Side-chain changes in a nanobody designed against TusB

The target is the sulfurtransferase complex subunit TusB from an uncultured Pseudoteredinibacter species.

Target sequence: MSSLHTINTQQTEAMQHCSTCCTSKDAILFFADGVLHTLIQKEMAALKQKGIALYVLSDDLIARGLPTDSSLVQAINYDRWVDLTASYKNSVNWS

Starting nanobody, numbered sequentially like the target: DVQLVESGGGLVQPGGSLRLSCAASESTLSRRTVAWYRQGPGEQRELVAVIDIRGTTLYADSVKGRFTISRDNAKNMVYLLMSNLRPEDTAVYYCNRLGRSPWGQGTQVTVSS

This is the structural model for those sequences.
């Protein structure tokens, strides 16, 4: 079964613990301060190579002056977040 | 696009400290996310630290706890304080607005016993 993981902190421990629990059927959504993790391209590429779908909240990127056009992590809005949550069996937040 | 100017590099012994500086000729640096990158011999440029427009910071695992990125908006400056330096920190250091061209000349940091 598949999980939507959400990360709202820049703390590396949250990212490390999340990545340990993810399977190739899972996705990660970065929001709030968690969006900063998407700047580490080699970490994002490694997750994508494992088959993990990667999303980031566009509003939180814009609020921090960050680009929204990454080829590795898909920027989404709140409406898409609602749809995404509905398409996974459960959600796990890492803070 | 504005090229940023790096300074403050040098030769230092292991365990030593340096403070790198990042300057722009325009006042827009205070309204931009800024990152420090480094490139060691024969390596690709890698992100070291970032400070966003809100002041939130993130560090690469290899430097966490030893490096501190900071911003002085009054001086239009961003700094990288490097402590407990190791030989593997030897690299040319660049500051940049998230990988945008043009890149500066960088500042060489050499950690050698």
């Amino acid at each position: 079964m598949s999980s939507l993981h959400t990360i709202n902190t820049q703390q590396t421990e949250a990212m490390q613990h999340c990545s340990t629990c993810c399977t190739s059927k899972d996705a990660i959504l970065f929001f709030a301060d968690g969006v900063l993790h998407t700047l580490i391209q080699k970490e994002m590429a490694a997750l994508k190579q494992k088959g993990i779908a990667l999303y980031v909240l566009s509003d939180d990127l814009i609020a921090r002056g960050l680009p929204t056009d990454s080829s590795l992590v898909q920027a989404i809005n709140y409406d898409r977040w609602v749809d995404l949550t509905a398409s996974y069996k459960n959600s796990v937040n890492w803070s | 696009d504005v090229q940023l100017v790096e300074s403050g590099g040098g030769l230092v012994q292991p365990g030593g400290s340096l403070r790198l500086s990042c300057a722009a000729s325009e006042s827009t640096l205070s309204r931009r996310t800024v990152a420090w990158y480094r490139q060691g011999p024969g390596e690709q440029r890698e992100l070291v630290a970032v400070i966003d427009i809100r002041g939130t910071t993130l560090y690469a695992d290899s430097v966490k706890g030893r490096f501190t990125i900071s911003r002085d908006n009054a001086k239009n400056m961003v700094y990288l304080l490097m402590s407990n330096l190791r030989p593997e920190d030897t690299a040319v250091y660049y500051c940049n607005r998230l990988g945008r061209s043009p890149w500066g000349q960088g500042t060489q940091v050499t950690v050698s016993s």

All structures and effects described here are unverified predictions from a structural model, not measurements.

Problem: With the starting nanobody as the template, the design to beat, what do I53V and Y59L in CDR2 do?

Solution: Predicted affinity is about the same, so the template stays. The shorter Val53 rests against the target's Arg64 just as Ile53 does, and neither residue at position 59 has a lasting contact. The nanobody's Lys64 gains a salt bridge to target Glu13, with no evident benefit.

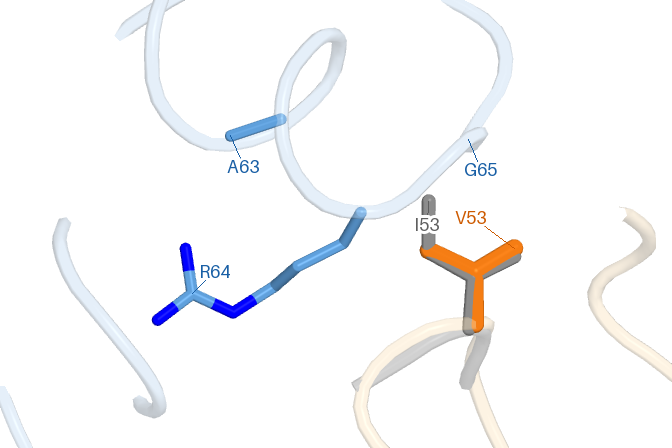
I53V beside target Ala63, Arg64 and Gly65, with the old side chain gray, the new one orange and target residues blue. Throughout, dashed lines are the polar contacts of just the one model drawn; the text goes by what most predictions agree on, which may be fewer bonds.

Problem: What happens with L58D in CDR2 and L98W in CDR3?

Solution: The variant is expected to be a far weaker binder and is dropped. In the template, Leu58 lies against the target's Leu36, His37 and Ile40, while Leu98 meets its Leu39 and Leu66. The variant cannot be placed reliably. A charge on the first, largely nonpolar patch or a bulky ring on the second could be responsible.

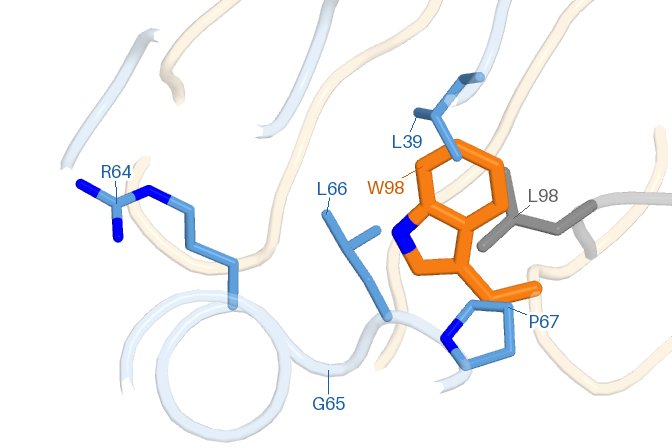
L98W, overlaid on the template's pose, with target Leu39, Arg64, Gly65, Leu66 and Pro67.

Problem: How does the nanobody respond to T33Y in CDR1 and T57N in CDR2?

Solution: The predicted effect is strongly negative, and neither change is kept. The nanobody's Thr33 hydrogen-bonds to the backbone of target Arg64 and touches Leu66, whereas Thr57 only grazes target Gln10 and Leu36. No dependable binding position emerges for the variant. Tyrosine may be too large so near the target's backbone, though T57N could contribute.

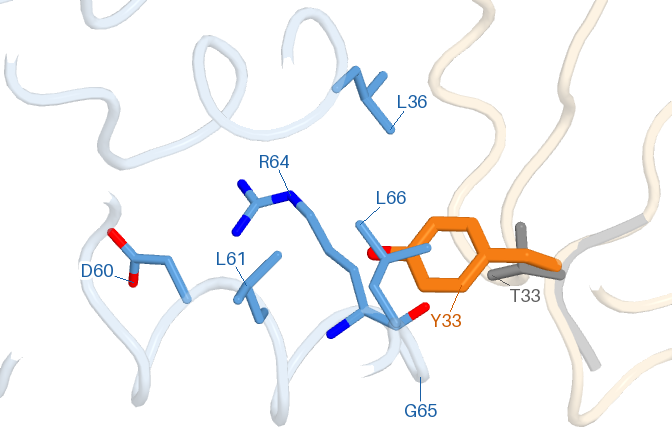
T33Y, overlaid on the template's pose, with target Leu36, Asp60, Leu61, Arg64, Gly65 and Leu66.

Problem: What comes of two tyrosines in CDR2, D52Y and L58Y?

Solution: Predicted affinity is essentially unchanged, and the template stands. The nanobody docks differently, however. Asp52's salt bridge to target Arg64 is gone, and Tyr52 instead hydrogen-bonds to the backbone of target Leu36 and leans on Leu36 and Ile40. Tyr58 leaves the leucine's patch for target Leu39. The result therefore says little about how either ring fits the original arrangement.

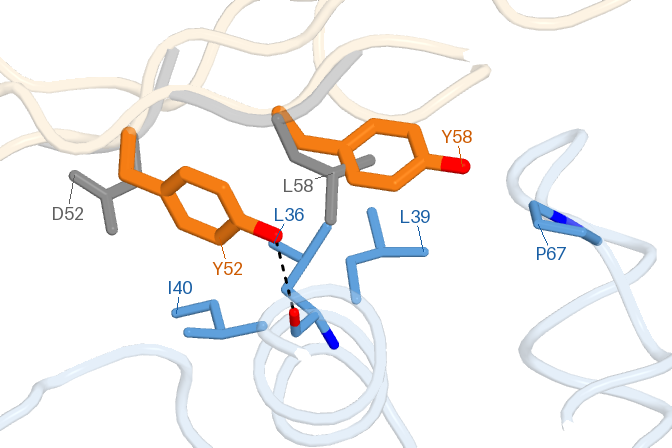
D52Y and L58Y, with the old binder overlaid on the new pose, near target Leu36, Leu39, Ile40 and Pro67.

Problem: What is the effect of I53W with L58M, both in CDR2?

Solution: Predicted affinity is much lower, so the variant is set aside. Its placement is too uncertain to show new contacts. Tryptophan adds considerable bulk where Ile53 meets target Arg64. Methionine is nonpolar, but its flexible, unbranched chain may cover target Leu36, His37 and Ile40 less well than leucine does.

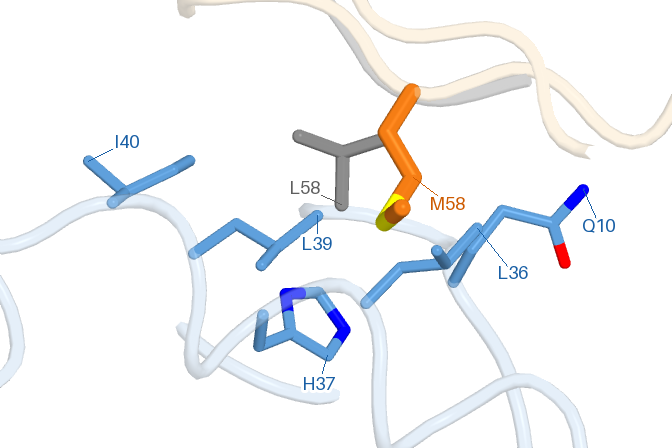
L58M, overlaid on the template's pose, with target Gln10, Leu36, His37, Leu39 and Ile40.

Problem: How do D52S and T57V in CDR2 affect the design?

Solution: A far weaker binder is expected, and the template is retained. Serine cannot reproduce Asp52's salt bridge with target Arg64, and valine removes a hydroxyl from a residue that only skims the target. The model finds no convincing arrangement. Losing the charge pair is a plausible cause, since serine, unlike tyrosine, offers little surface for alternative contacts.

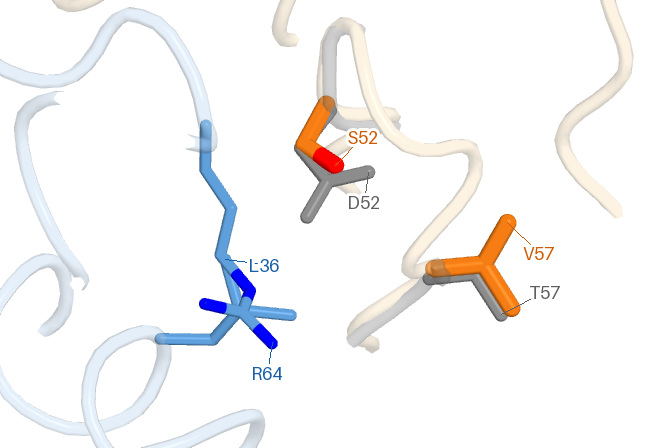
D52S and T57V, overlaid on the template's pose, with target Leu36 and Arg64.

Problem: What if L58M is paired with I53D?

Solution: The predicted effect is sharply negative, and the pair is discarded. Aspartate in place of Ile53 might seem to suit the target's positive Arg64, but no trustworthy complex appears. Both variants containing Met58 fare badly, which casts suspicion on it, although each also replaces Ile53.

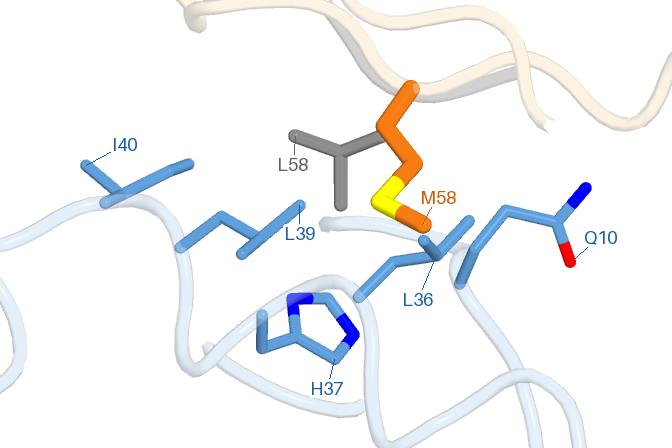
L58M, overlaid on the template's pose, among target Gln10, Leu36, His37, Leu39 and Ile40.

Problem: What does T33Y do alongside L58F?

Solution: Predicted affinity is lower, and the template stays. Aromatic rings replace both Thr33, next to target Arg64 and Leu66, and Leu58, next to target Leu36, His37 and Ile40. Where the variant binds is unclear. Either ring may be too bulky for its site, and nonpolar character may not be enough at position 58.

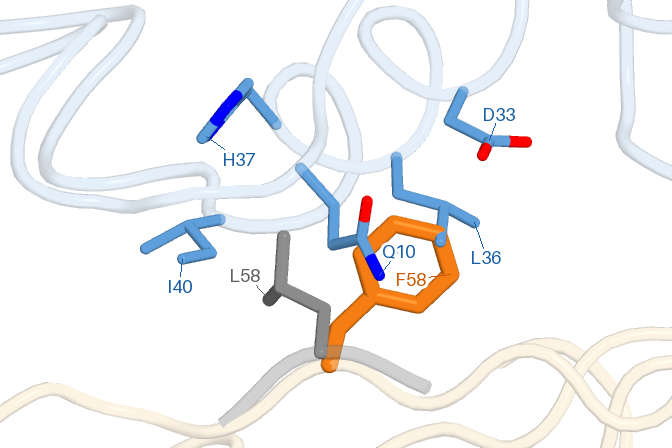
L58F, overlaid on the template's pose, with target Gln10, Asp33, Leu36, His37 and Ile40.

Problem: How does T33S in CDR1 fare with T56Y in CDR2?

Solution: This variant is expected to be a weaker binder and is not adopted. Serine keeps the hydroxyl of the nanobody's Thr33 but lacks its methyl group. Thr56 nestles against the target's Gln10, Asp33 and Leu36, where tyrosine would need much more room. Crowding is a reasonable guess, but the docking is too doubtful to confirm it.

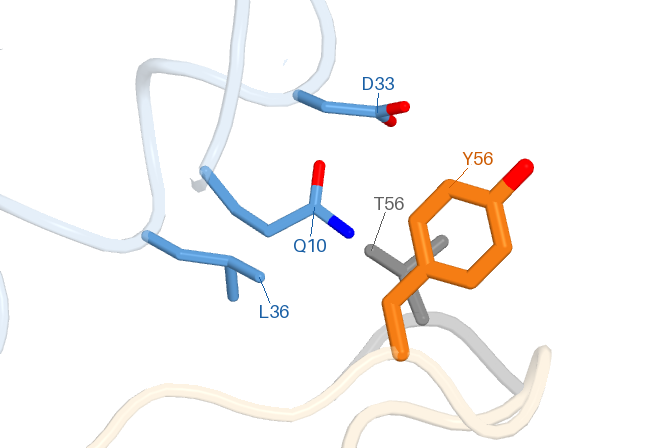
T56Y with target Gln10, Asp33 and Leu36.

Problem: What follows from combining D52S and L58E?

Solution: Predicted affinity is far lower, so both changes are left behind. The variant gives up the salt bridge to target Arg64 and puts a carboxylate where leucine covers target Leu36 and Ile40. It has no reliable placement. Either change could be costly, as earlier variants with Ser52 or an acidic residue at 58 also fare badly.

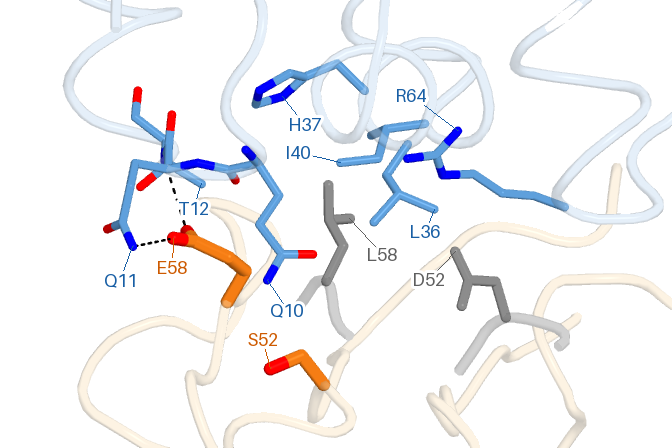
L58E and D52S with target Gln10, Gln11, Thr12, Leu36, His37, Ile40 and Arg64.

Problem: What do the adjacent CDR2 changes I53M and R54N do?

Solution: The predicted effect is negative, and the template is kept. Met53 still touches target Arg64. Asn54 removes the like-charge encounter between Arg54 and that arginine, but loses the contact too, and Asp52 no longer nestles against it. Framework Leu47 gains contact with target Leu39. A looser hold around Arg64 may outweigh that gain.

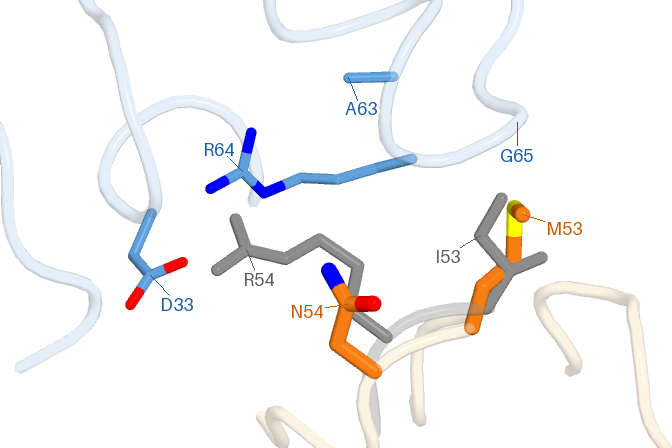
I53M and R54N with target Asp33, Ala63, Arg64 and Gly65.

Problem: What is the result of R32L in CDR1 with L98V in CDR3?

Solution: Predicted affinity is higher, and this variant becomes the template. Val98 keeps the leucine's contacts with target Leu39 and Leu66 and adds Pro67, so the shorter side chain may sit more snugly against that loop. Position 32 has no persistent contact before or after, while Arg54 stops pressing against target Arg64. Neither change can be credited alone.

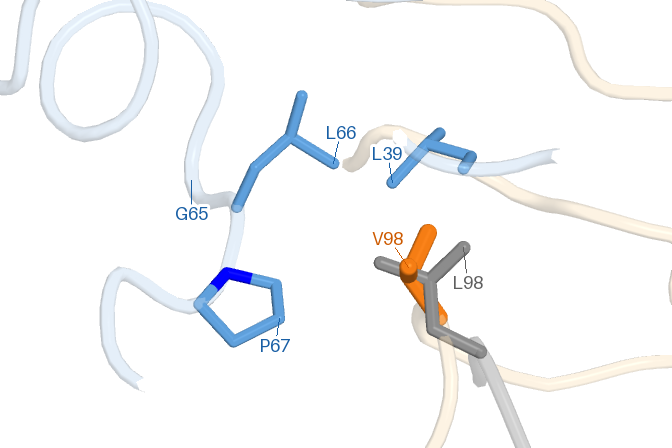
L98V with target Leu39, Gly65, Leu66 and Pro67.

Problem: On this template, what do L58Y in CDR2 and R100T in CDR3 do?

Solution: The variant is expected to be a much weaker binder and is dropped. Tyr58 keeps the leucine's contacts, which now include target Gln10, and even adds a hydrogen bond to His37. But Thr100 loses Arg100's hydrogen bond to the backbone of target Gly65, Val98 parts from target Leu39, and Arg54 again presses on target Arg64. The damage may come from the lost bond or from the ring shifting the fit.

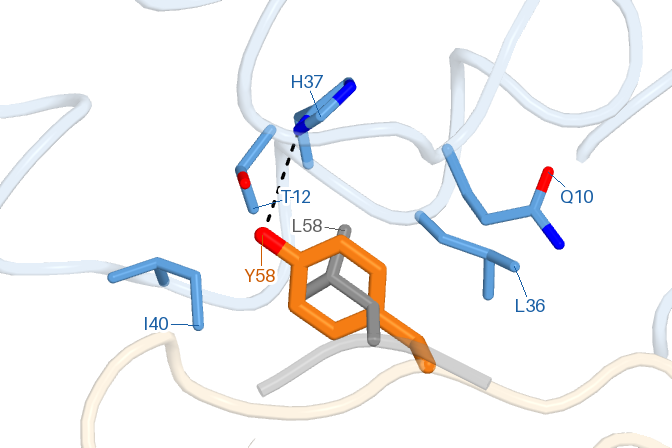
L58Y with target Gln10, Thr12, Leu36, His37 and Ile40.

Problem: How do I53R and R54P in CDR2 compare with the template?

Solution: The predicted effect is roughly neutral, so nothing is carried forward. In this template Ile53 only brushes target Ala63, and Arg53 makes similarly faint contacts from Ile62 to Gly65. Pro54 removes a positive charge near target Arg64 and hardly meets it. Exchanging such marginal contacts appears to matter little.

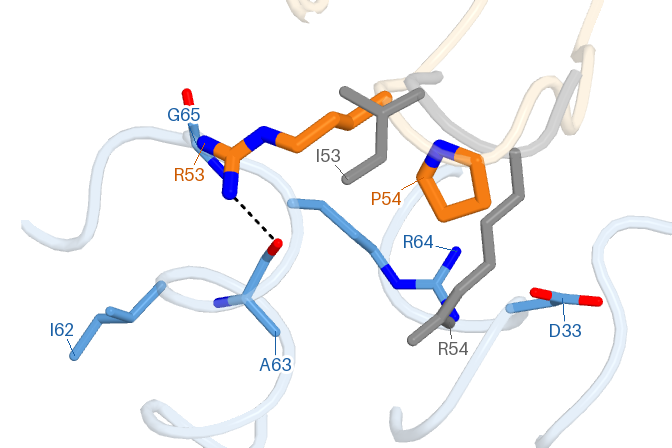
I53R and R54P with target Asp33, Ile62, Ala63, Arg64 and Gly65.

Problem: What happens with V50T and L58I in CDR2?

Solution: Predicted affinity is lower, and the template stands. Thr50 still meets target Leu39, but brings a hydroxyl to a nonpolar contact. Ile58 keeps target Leu36, His37 and Ile40 while losing Gln10. Both changes nearly preserve size, which suggests that polarity at 50, branching at 58, or both matter.

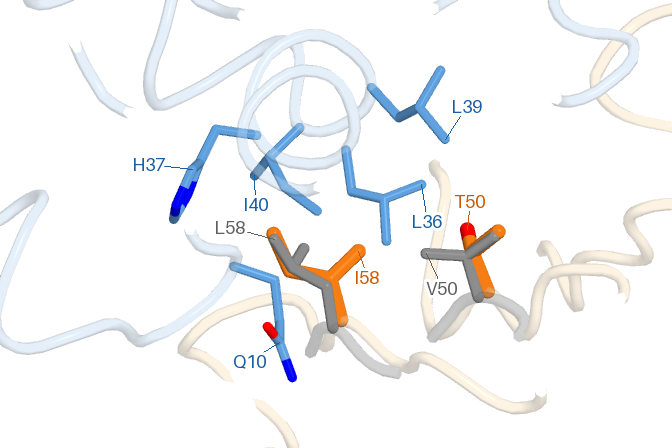
L58I and V50T with target Gln10, Leu36, His37, Leu39 and Ile40.

Problem: What about V50S together with T57Y?

Solution: The predicted effect is strongly negative, and the variant is set aside. Small, polar Ser50 only grazes target Leu36 and Leu39, where valine sits firmly against Leu39. Tyr57 touches target Gln10 and Leu36 as lightly as threonine does, and Arg54 again presses on target Arg64. Lost nonpolar contact is a likely cause, though every variant replacing Thr57 also fares badly.

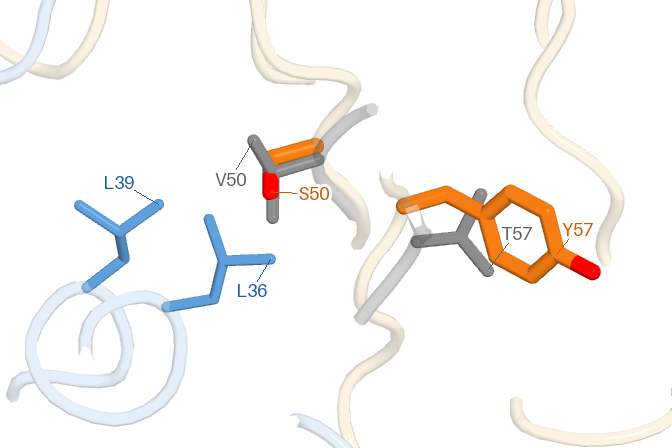
V50S and T57Y with target Leu36 and Leu39.

Problem: What do T33A in CDR1 and S101T in CDR3 bring?

Solution: A stronger binder is expected, and it becomes the template. Ala33 gives up threonine's hydrogen bond but still touches target Leu66. Ile53 now settles against target Ala63 and Gly65 and forms a backbone-to-backbone hydrogen bond with Arg64, while Asp52 is no longer close to the like charge of target Asp33. Alanine may let CDR2 seat better. Position 101 makes no lasting contact either way, but its contribution cannot be excluded.

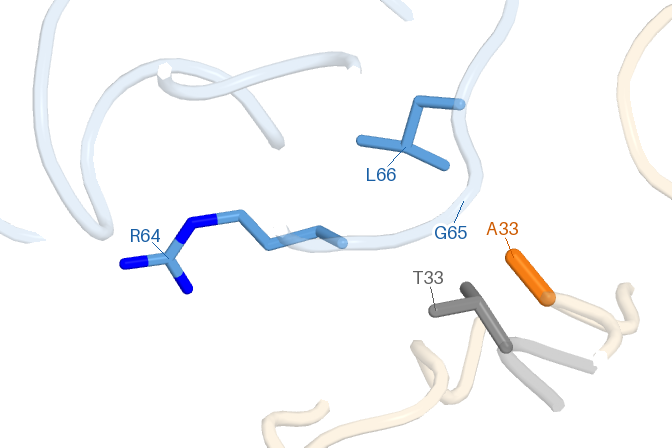
T33A with target Arg64, Gly65 and Leu66.

Problem: How does the design respond to L29I in CDR1 and G55D in CDR2?

Solution: Predicted affinity is higher, and both changes join the template. Neither position is in sustained contact with the target before or after, so the contacts do not explain the gain. An effect on loop shape is possible.

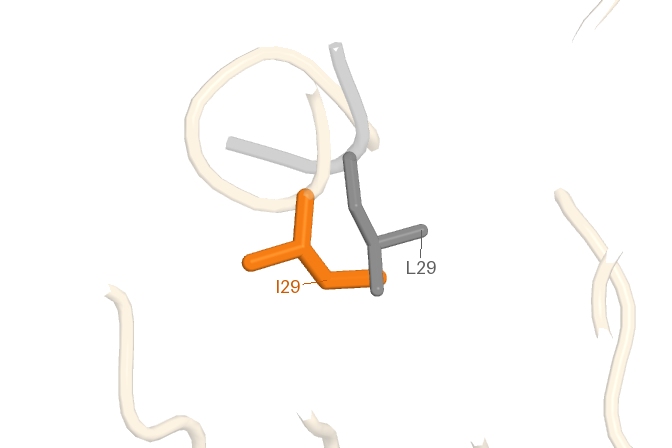
L29I, with no target residue near enough to be drawn.

This variant is the best overall, carrying L29I, R32L, T33A, G55D, L98V and S101T. Its interface is modelled with confidence, and it is expected to be a far stronger binder than the starting nanobody.

Final sequence: DVQLVESGGGLVQPGGSLRLSCAASESTISRLAVAWYRQGPGEQRELVAVIDIRDTTLYADSVKGRFTISRDNAKNMVYLLMSNLRPEDTAVYYCNRVGRTPWGQGTQVTVSS

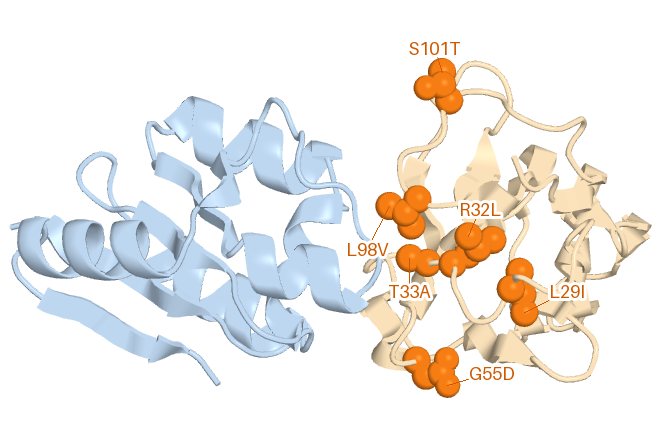
The final complex, with the target pale blue, the nanobody pale orange and side chains that differ from the start as orange spheres.

The predictions favor covering TusB's nonpolar surface with modest aliphatic side chains: Leu58 against target Leu36, His37 and Ile40, Val50 against Leu39, and Val98 against Leu39, Leu66 and Pro67. Framework Leu47 adds contact with target Leu39 and Ile40. No variant replacing Leu58 improves on its template.

Around the target's Arg64, they favor the nanobody's Asp52 for a salt bridge, Ile53 lying along the target backbone, and a small alanine at nanobody position 33. Compact Thr56 meets target Gln10, Asp33 and Leu36, and the nanobody's Lys64 bonds with target Thr12 and Glu13.

The predictions argue against acidic residues at nanobody position 58, polar ones at 50, serine at 52, large rings at 33, 53, 56 and 98, and replacing Thr57 or Arg100. Since every change is tested with a partner, these preferences remain inferences from pairs.